# Tuning a nanobody against a Hydra TRAF6-like protein

Our starting design is a 112-residue nanobody modelled against TNF receptor-associated factor 6-A-like from Hydra vulgaris, possibly just one domain of that protein. Residues are numbered sequentially along each chain, not by an antibody scheme.

Target: MESLDAEKFGGFDVHFLQELSDDHECPICKLALRKPILTKCGHRLCLSCSEEMRKRKNGVLVCPLDNTNLKPEQTFRDKAIERAVLQLKVKCNNFLKSCQWTGELKRIDV

Starting nanobody: EVQLVESGGGLVQAGGSLRLSCVASGIGASLDYMAWYRQPPGNERDWVATISGGSINYADSVKGRFTVSRDNAKNTLYLQMNSLEPEDTATYYCWDSENRIWGQGTLVTVSS

The predicted pose of the binder on its target:
């Protein structure tokens, strides 16, 4: 069984039963936020997306929405949004097995 | 709660080498998203290197001289510093990007 805690690049690529709110979408990968961080300028990114950008830009994270340069201490884990995303309803991704399961994202095997 | 403890700093002559260690401990500790930064005397903290998703990247000023590695069994991140120059003098910090925690730092002084 895959763990939601496993290292994974990018956000959750799953089928939500409702339209994904902009507040729950990463502007880099365009997927549901995974391990979201909150920037001092009020925007959210997946942890892995933010660190990939920082690596590619010689240690500098630039907010993709307003071009603010962000030091590590100007970003924070957003546990509230993380919980909200994990409680969103999704349906099974496994089309090869005709799965009809639906449930909260935190209970899905992705 | 995650804690980071750096060690291995000291006084070394130019051209010398040092290996720094950063031991991560506590519930939730991992080495998946880690970085080294340094703060030269009287200056801001500068990025040195990052390990993220299995790839390692270096600042241009240290590339080819510094090497990052990790030992997951010991929860320890390493920074091997070769061909040290006086401008490498700084307090070196490890940073855990997932848990948003700095270590306390270890001082490296490179004399000419």
């Amino acid at each position: 069984m895959e763990s939601l805690d496993a290292e994974k690049f990018g956000g959750f690529d799953v089928h939500f039963l409702q339209e994904l709110s902009d507040d729950h979408e990463c502007p880099i990968c365009k997927l549901a936020l995974r391990k979201p961080i909150l920037t001092k300028c009020g925007h959210r990114l997946c942890l892995s997306c933010s660190e990939e950008m920082r690596k590619r830009k010689n240690g500098v994270l630039v907010c993709p929405l307003d071009n603010t340069n962000l030091k590590p201490e100007q970003t924070f884990r957003d546990k509230a949004i993380e919980r909200a995303v994990l409680q969103l309803k999704v349906k099974c991704n496994n089309f090869l097995k005709s799965c009809q399961w639906t449930g909260e994202l935190k209970r899905i095997d992705v | 709660e995650v804690q980071l403890v750096e060690s291995g700093g000291g006084l070394v002559q130019a051209g010398g080498s040092l290996r720094l260690s950063c031991v991560a401990s506590g519930i939730g500790a991992s080495l998946d998203y880690m970085a080294w930064y340094r703060q030269p005397p009287g200056n801001e903290r500068d990025w040195v290197a990052t390990i993220s998703g299995g790839s390692i990247n270096y600042a241009d000023s240290v590339k080819g001289r510094f090497t990052v590695s990790r030992d997951n069994a010991k929860n320890t991140l390493y920074l091997q510093m070769n061909s040290l120059e006086p401008e490498d003098t700084a307090t070196y910090y490890c940073w855990d990007s997932e848990n948003r925690i700095w270590g306390q730092g270890t001082l490296v002084t490179v004399s000419s």

The nanobody's CDR3 meets target Lys35, Leu47, Glu51, Thr75 and Arg77, while Tyr33 in CDR1 rests on target Leu47 and CDR2 reaches target Glu7 and Lys55. Binder Tyr37, Trp95 and Trp102 gather around target Pro72. From the framework, Trp47 lies against target Asn58 and Gly59, and Glu44 pairs with target Lys71.

Every structure and binding verdict here is a computed prediction, not a measurement. Each round changes the running best and is compared with it.

## Round 1: D32S

Problem: What is the expected effect of D32S, in CDR1, on binding?

Solution: Essentially none is expected. Binder Asp32 has no consistent partner, and serine only grazes target Glu7, so the acid seems dispensable. The starting design remains the running best.

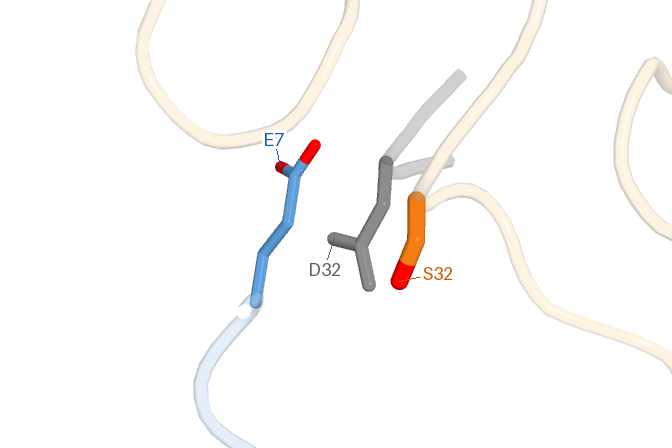
D32S near target Glu7, with the old side chain in gray, the new one in orange and target residues in blue. Here and below, any dashes link polar atoms that lie close in one sampled model; the discussion ignores those that don't recur across predictions.

## Round 2: D32K

Problem: Would D32K tighten or loosen the grip on the target?

Solution: It is predicted to loosen it, and is dropped. A positive charge might seem a good match for target Glu7, but the variant finds no reliable binding position, leaving the cause unclear.

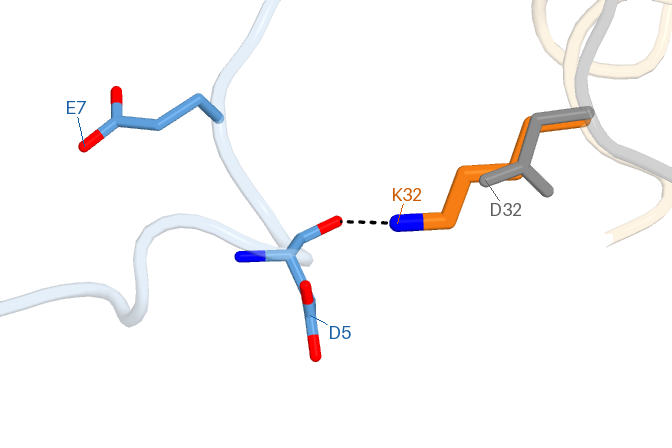
D32K with target Asp5 and Glu7.

## Round 3: D32E

Problem: How does D32E affect affinity?

Solution: Predicted affinity does not discernibly change, so Asp32 stays. The longer glutamate forms a salt bridge with target Lys35 but also presses against the negative target Glu7. Attraction and repulsion may cancel.

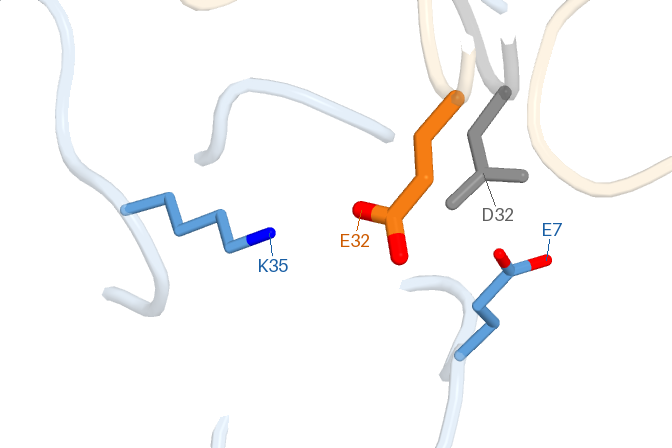
D32E with target Glu7 and Lys35.

## Round 4: R100P

Problem: Is R100P, in CDR3, expected to increase affinity?

Solution: Yes, an increase is expected, and this becomes the running best. Binder Arg100 hydrogen-bonds to target Pro72 and Thr75 and lies against Arg77, but it also brings its positive charge close to target Arg54. Proline keeps only the Arg77 contact, while binder Glu98 settles against target Lys35. Relief from repulsion plausibly outweighs the lost hydrogen bonds.

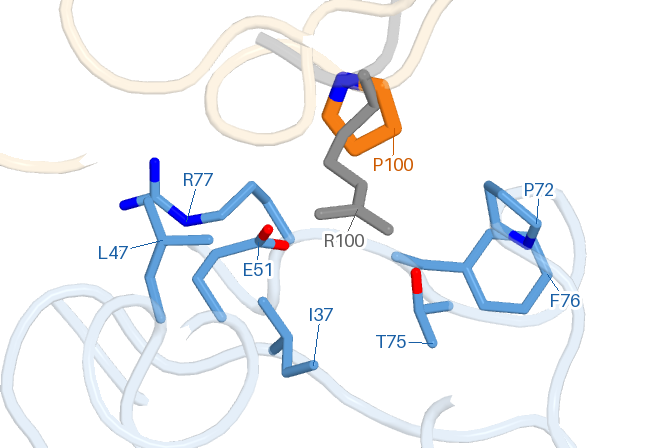
R100P with target Ile37, Leu47, Glu51, Pro72, Thr75, Phe76 and Arg77.

## Round 5: E98D

Problem: What is the call on E98D, in CDR3: keep, cut or indifferent?

Solution: Cut; predicted binding worsens sharply. Binder Glu98 forms a salt bridge with target Lys35, leans on Leu47 and hydrogen-bonds to Arg77 through its backbone. Aspartate keeps the polar links and adds a salt bridge to Arg77, but loses Leu47, and binder Tyr33 slips off target Glu51. Glutamate's extra carbon appears to matter more than another charge pair.

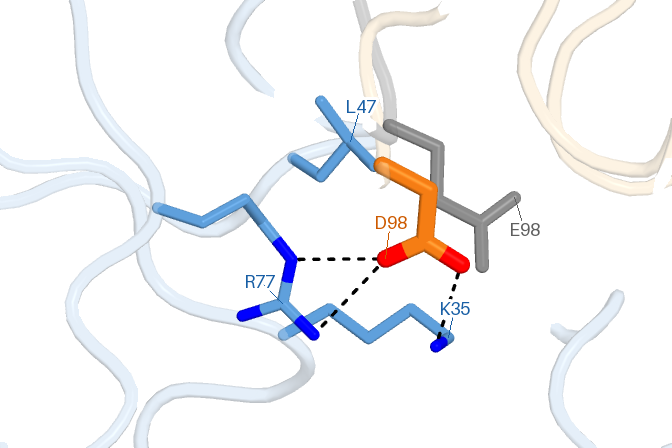
E98D with target Lys35, Leu47 and Arg77.

## Round 6: D32T/S52L

Problem: What does D32T/S52L, spanning CDR1 and CDR2, do to complex formation?

Solution: Complex formation is predicted to be strongly disfavoured, and both are discarded. Beforehand, binder Asp32 has no regular partner and Ser52 just brushes target Glu51. Afterwards, there is no trustworthy docking arrangement. Leucine may fit poorly in these polar surroundings, but the two effects cannot be separated.

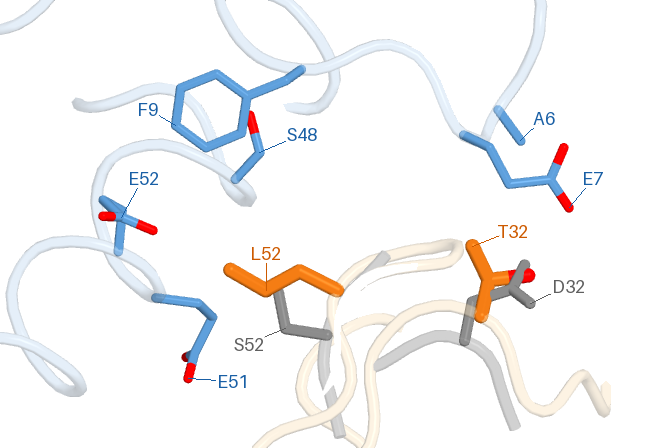
D32T/S52L with target Ala6, Glu7, Phe9, Ser48, Glu51 and Glu52.

## Round 7: S55N

Problem: In short, what should S55N, in CDR2, do to binding?

Solution: It is expected to diminish binding, so serine stays. Binder Ser55 lightly touches target Lys55, whereas asparagine holds no lasting contact, and binder Tyr33 loses target Glu51. A larger side chain may unsettle how the loop sits.

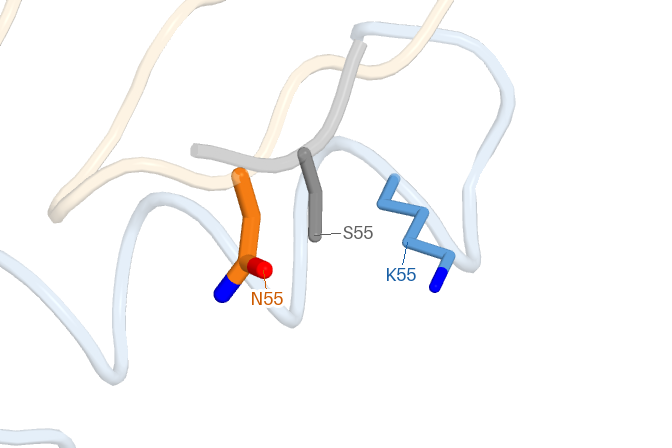
S55N with target Lys55.

## Round 8: P100Q

Problem: Does P100Q make the grip tighter or looser?

Solution: Probably neither, the prediction says, so proline stays. Glutamine trades the contact with target Arg77 for packing against Ile37, Thr75 and Phe76, with hydrogen bonds to Thr75 and the Phe76 backbone. These extra contacts bring no gain, which suggests that shedding arginine matters more than having proline.

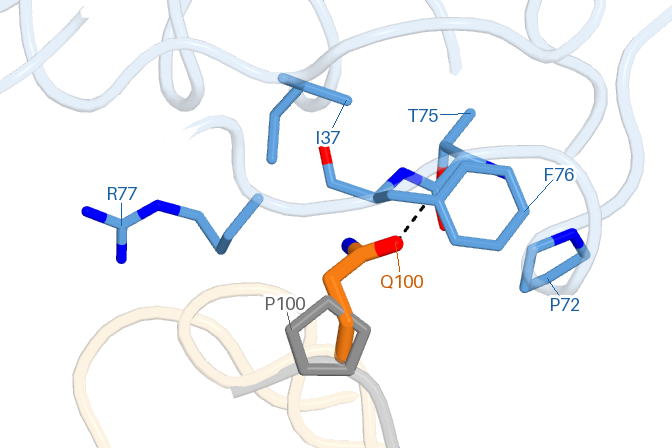
P100Q with target Ile37, Pro72, Thr75, Phe76 and Arg77.

## Round 9: N57S

Problem: What effect does N57S, in CDR2, have on affinity?

Solution: Predicted affinity increases, giving a new running best. Binder Asn57 simply rests on target Lys55; serine does so too and hydrogen-bonds to its backbone. Binder Thr50 and Ser52 also engage that lysine, and Asp32 meets target Glu7, although binder Ser97 loses its hydrogen bond to target Glu51. The smaller residue seems to let CDR2 close around the lysine.

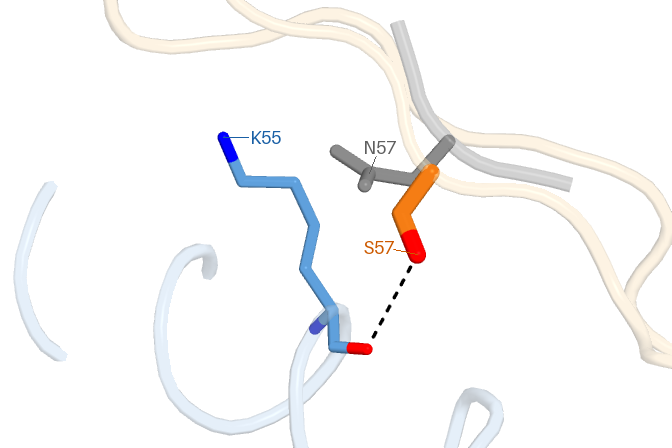
N57S with target Lys55.

## Round 10: P100S

Problem: Should we expect P100S to raise affinity?

Solution: No; no change is expected, and proline is retained. Serine only skims target Thr75, Phe76 and Arg77, and binder Asp32 parts from target Glu7. Proline's packing on Arg77 apparently contributes little, since quite different uncharged residues serve equally well.

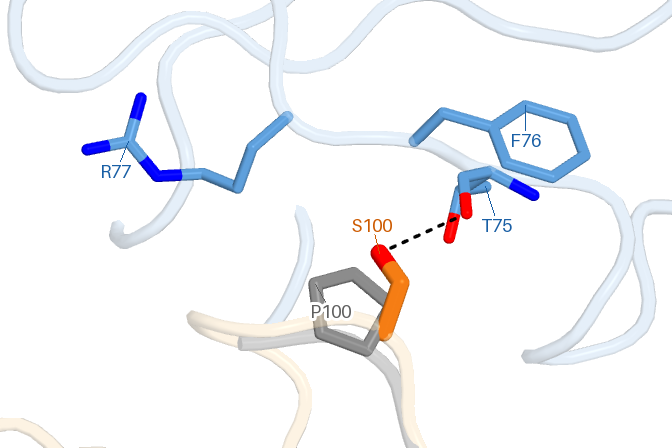
P100S with target Thr75, Phe76 and Arg77.

## Round 11: E98L

Problem: Is E98L one to keep, one to cut, or neither?

Solution: Cut; predicted binding is far worse. Leucine could in principle cover target Leu47 as glutamate does, but it cannot pair with target Lys35, and no dependable complex emerges. Together with E98D, this suggests the position needs both charge and length.

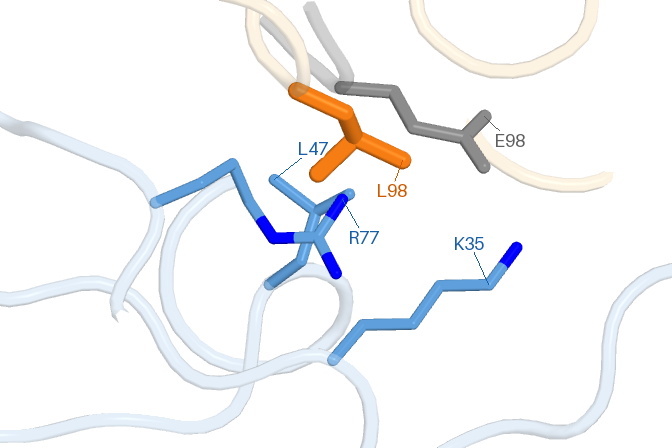
E98L laid onto the earlier design's pose, with target Lys35, Leu47 and Arg77.

## Round 12: S55Y

Problem: What is the forecast for complex formation with S55Y?

Solution: It is predicted to be heavily disfavoured, so tyrosine is rejected. Binder Ser55 now hydrogen-bonds to target Lys55, and tyrosine offers no stable contact in exchange. Binder Asp32, Tyr33 and Glu44 also lose target Glu7, Glu51 and Lys71, respectively. Such scattered losses suggest that the bulky ring shifts the whole nanobody.

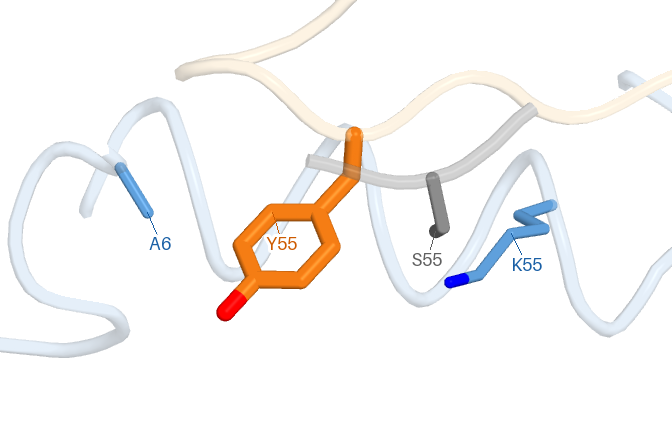
S55Y with target Ala6 and Lys55.

## Round 13: S97T

Problem: Briefly, how should binding respond to S97T, in CDR3?

Solution: Binding is expected to diminish greatly, and serine stays. Binder Ser97 sits against target Glu51, while threonine makes only glancing contact with Leu47, Glu51 and Arg77. Binder Tyr33 comes away from target Ser48 and Glu51, and Asp32 from target Glu7. Even one added methyl group may be too much here.

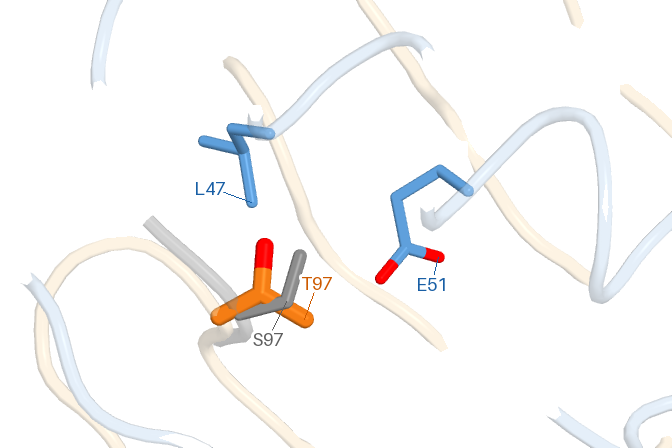
S97T with target Leu47 and Glu51.

## Round 14: A59N

Problem: Would A59N, in CDR2, strengthen or weaken the hold?

Solution: It is predicted to weaken it, so alanine stays. Both residues only brush target Asn58, which explains little. Binder Ser97 regains its hydrogen bond to target Glu51, but Thr50 and Ser52 lose contacts with target Lys55, and Asp32 leaves target Glu7. The substitution seems to undo much of the rearrangement that came with N57S.

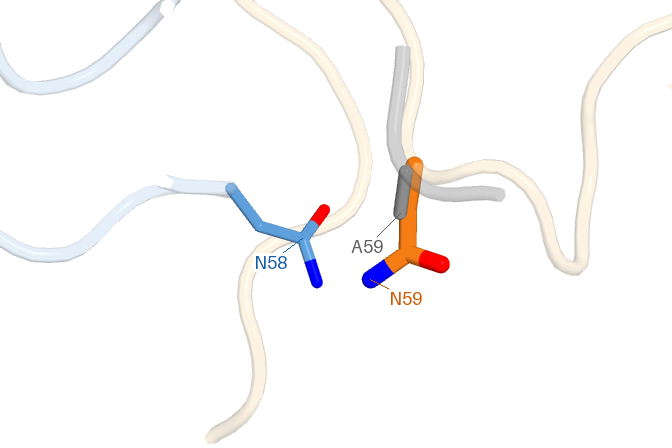
A59N with target Asn58.

## Round 15: D32E/S57A

Problem: How does affinity fare with D32E/S57A?

Solution: Predicted affinity rises, and the pair joins the running best. Binder Glu32 stays near the like-charged target Glu7 but does not press on it as aspartate does. Binder Ala57 keeps the packing on target Lys55 without serine's hydrogen bond, and binder Asp60 gains a backbone hydrogen bond to target Asn58. D32E was neutral in an earlier background, but neither substitution is tested alone in this one, so the credit belongs to the pair.

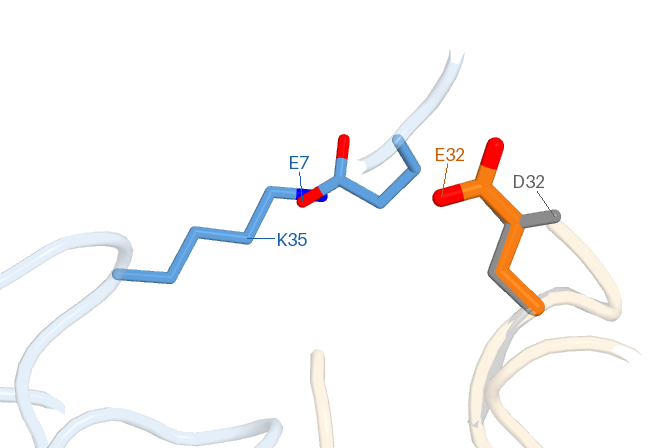
D32E with target Glu7 and Lys35.

## Round 16: A57M

Problem: Is higher affinity expected from A57M?

Solution: No; a large decrease is expected, and alanine is kept. Methionine still lies against target Lys55, binder Ser97 hydrogen-bonds to target Glu51, and binder Glu32 moves away from target Glu7. None of that explains the drop, though the preference for serine over asparagine also points to limited room at position 57.

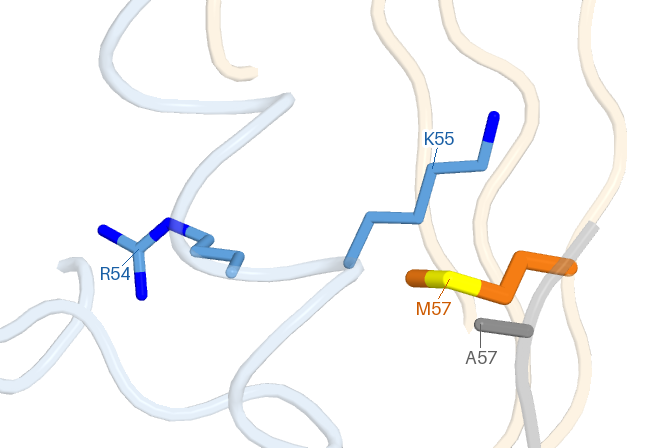
A57M with target Arg54 and Lys55.

## Round 17: S52R/P100M

Problem: Keep, cut or indifferent: where does S52R/P100M land?

Solution: Cut; predicted binding deteriorates badly. Binder Ser52 hydrogen-bonds to target Lys55 through both backbone and side chain, whereas arginine lies against target Ser48 instead. Methionine extends the contact at position 100 from target Arg77 to Ile37, Thr75 and Phe76, but binder Glu98 loses its packing on target Lys35. The lost hydrogen bonds are a plausible cause, though neither substitution is isolated.

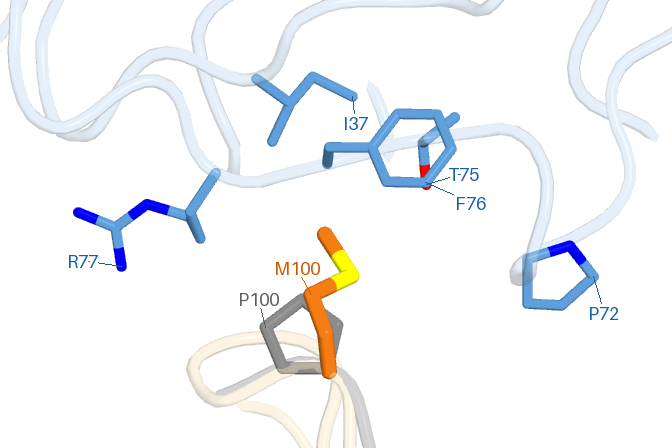
P100M with target Ile37, Pro72, Thr75, Phe76 and Arg77.

## Round 18: S97D

Problem: What outcome does S97D have for complex formation?

Solution: It is predicted to be strongly disfavoured, and aspartate is dropped. Binder Ser97 now only grazes target Leu47, Glu51 and Arg77, yet replacing it leaves no convincing bound position. Added bulk and a negative charge beside target Glu51 could both contribute.

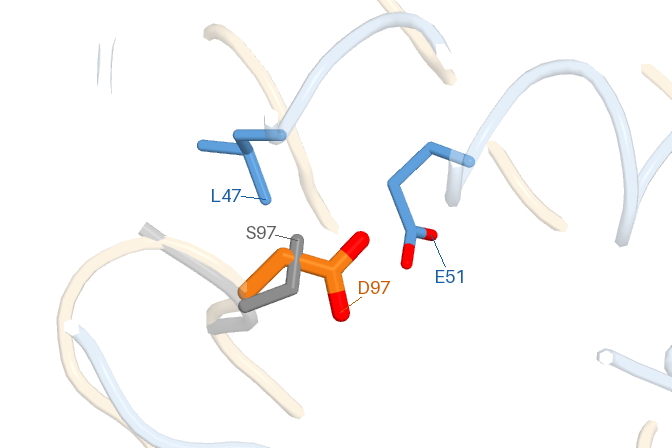
S97D laid onto the earlier design's pose, with target Leu47 and Glu51.

## Round 19: Y33S/S97D

Problem: What effect on binding should we expect from Y33S/S97D?

Solution: Binding is expected to fall steeply, and neither is adopted. Binder Tyr33 covers target Leu47, Ser48 and Glu51, while serine hardly reaches Glu51. Binder Asp97 now sits against target Leu47 and Glu51, bringing like charges together. Binder Glu98 swaps its backbone hydrogen bond to target Arg77 for a salt bridge, and Trp95 picks up target Glu73. S97D fares very poorly alone, so the cost of Y33S is unknown.

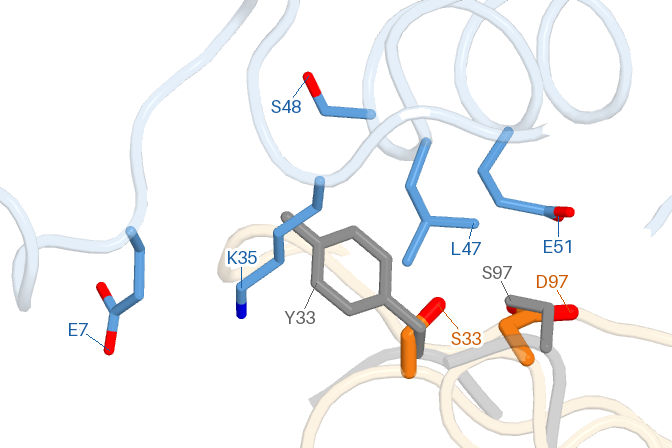
Y33S/S97D with target Glu7, Lys35, Leu47, Ser48 and Glu51.

## What this target wants

The overall best design comes from round 15 and carries D32E/N57A/R100P relative to the start. It is predicted to bind far better than the starting design, with a confidently modelled interface.

Final nanobody: EVQLVESGGGLVQAGGSLRLSCVASGIGASLEYMAWYRQPPGNERDWVATISGGSIAYADSVKGRFTVSRDNAKNTLYLQMNSLEPEDTATYYCWDSENPIWGQGTLVTVSS

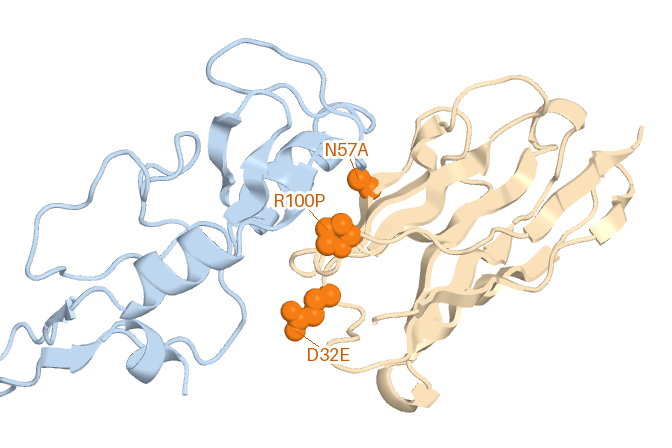
The final complex, with the target in pale blue, the binder in pale orange and side chains that differ from the start as orange spheres.

The predictions favor glutamate at binder position 98, long enough to lean on target Leu47 while pairing with Lys35. Beside it, they favor serine at 97 over threonine or aspartate. Position 100 accepts uncharged proline, glutamine or serine, and does better without arginine near target Arg54.

Around target Lys55, they favor a compact CDR2: Thr50 for packing, serines at 52 and 55 for hydrogen bonds, alanine or serine at 57, and alanine at 59. Every design that enlarges 52, 55, 57 or 59 fares worse, though 52 changes only alongside other positions. Position 32 tolerates serine or either acid, but lysine is disfavoured.

Binder Tyr33 covers the target helix at Leu47, Ser48 and Glu51, while binder Tyr37, Trp95 and Trp102 surround target Pro72. Binder Trp47 and Asp60 meet the target loop at Asn58, and Glu44 pairs with target Lys71. These contacts support the modelled interface, although none is tested alone. Overall, the predictions favor preserving them and avoiding extra bulk in CDR2 or at position 97, even where a larger residue promises more contacts.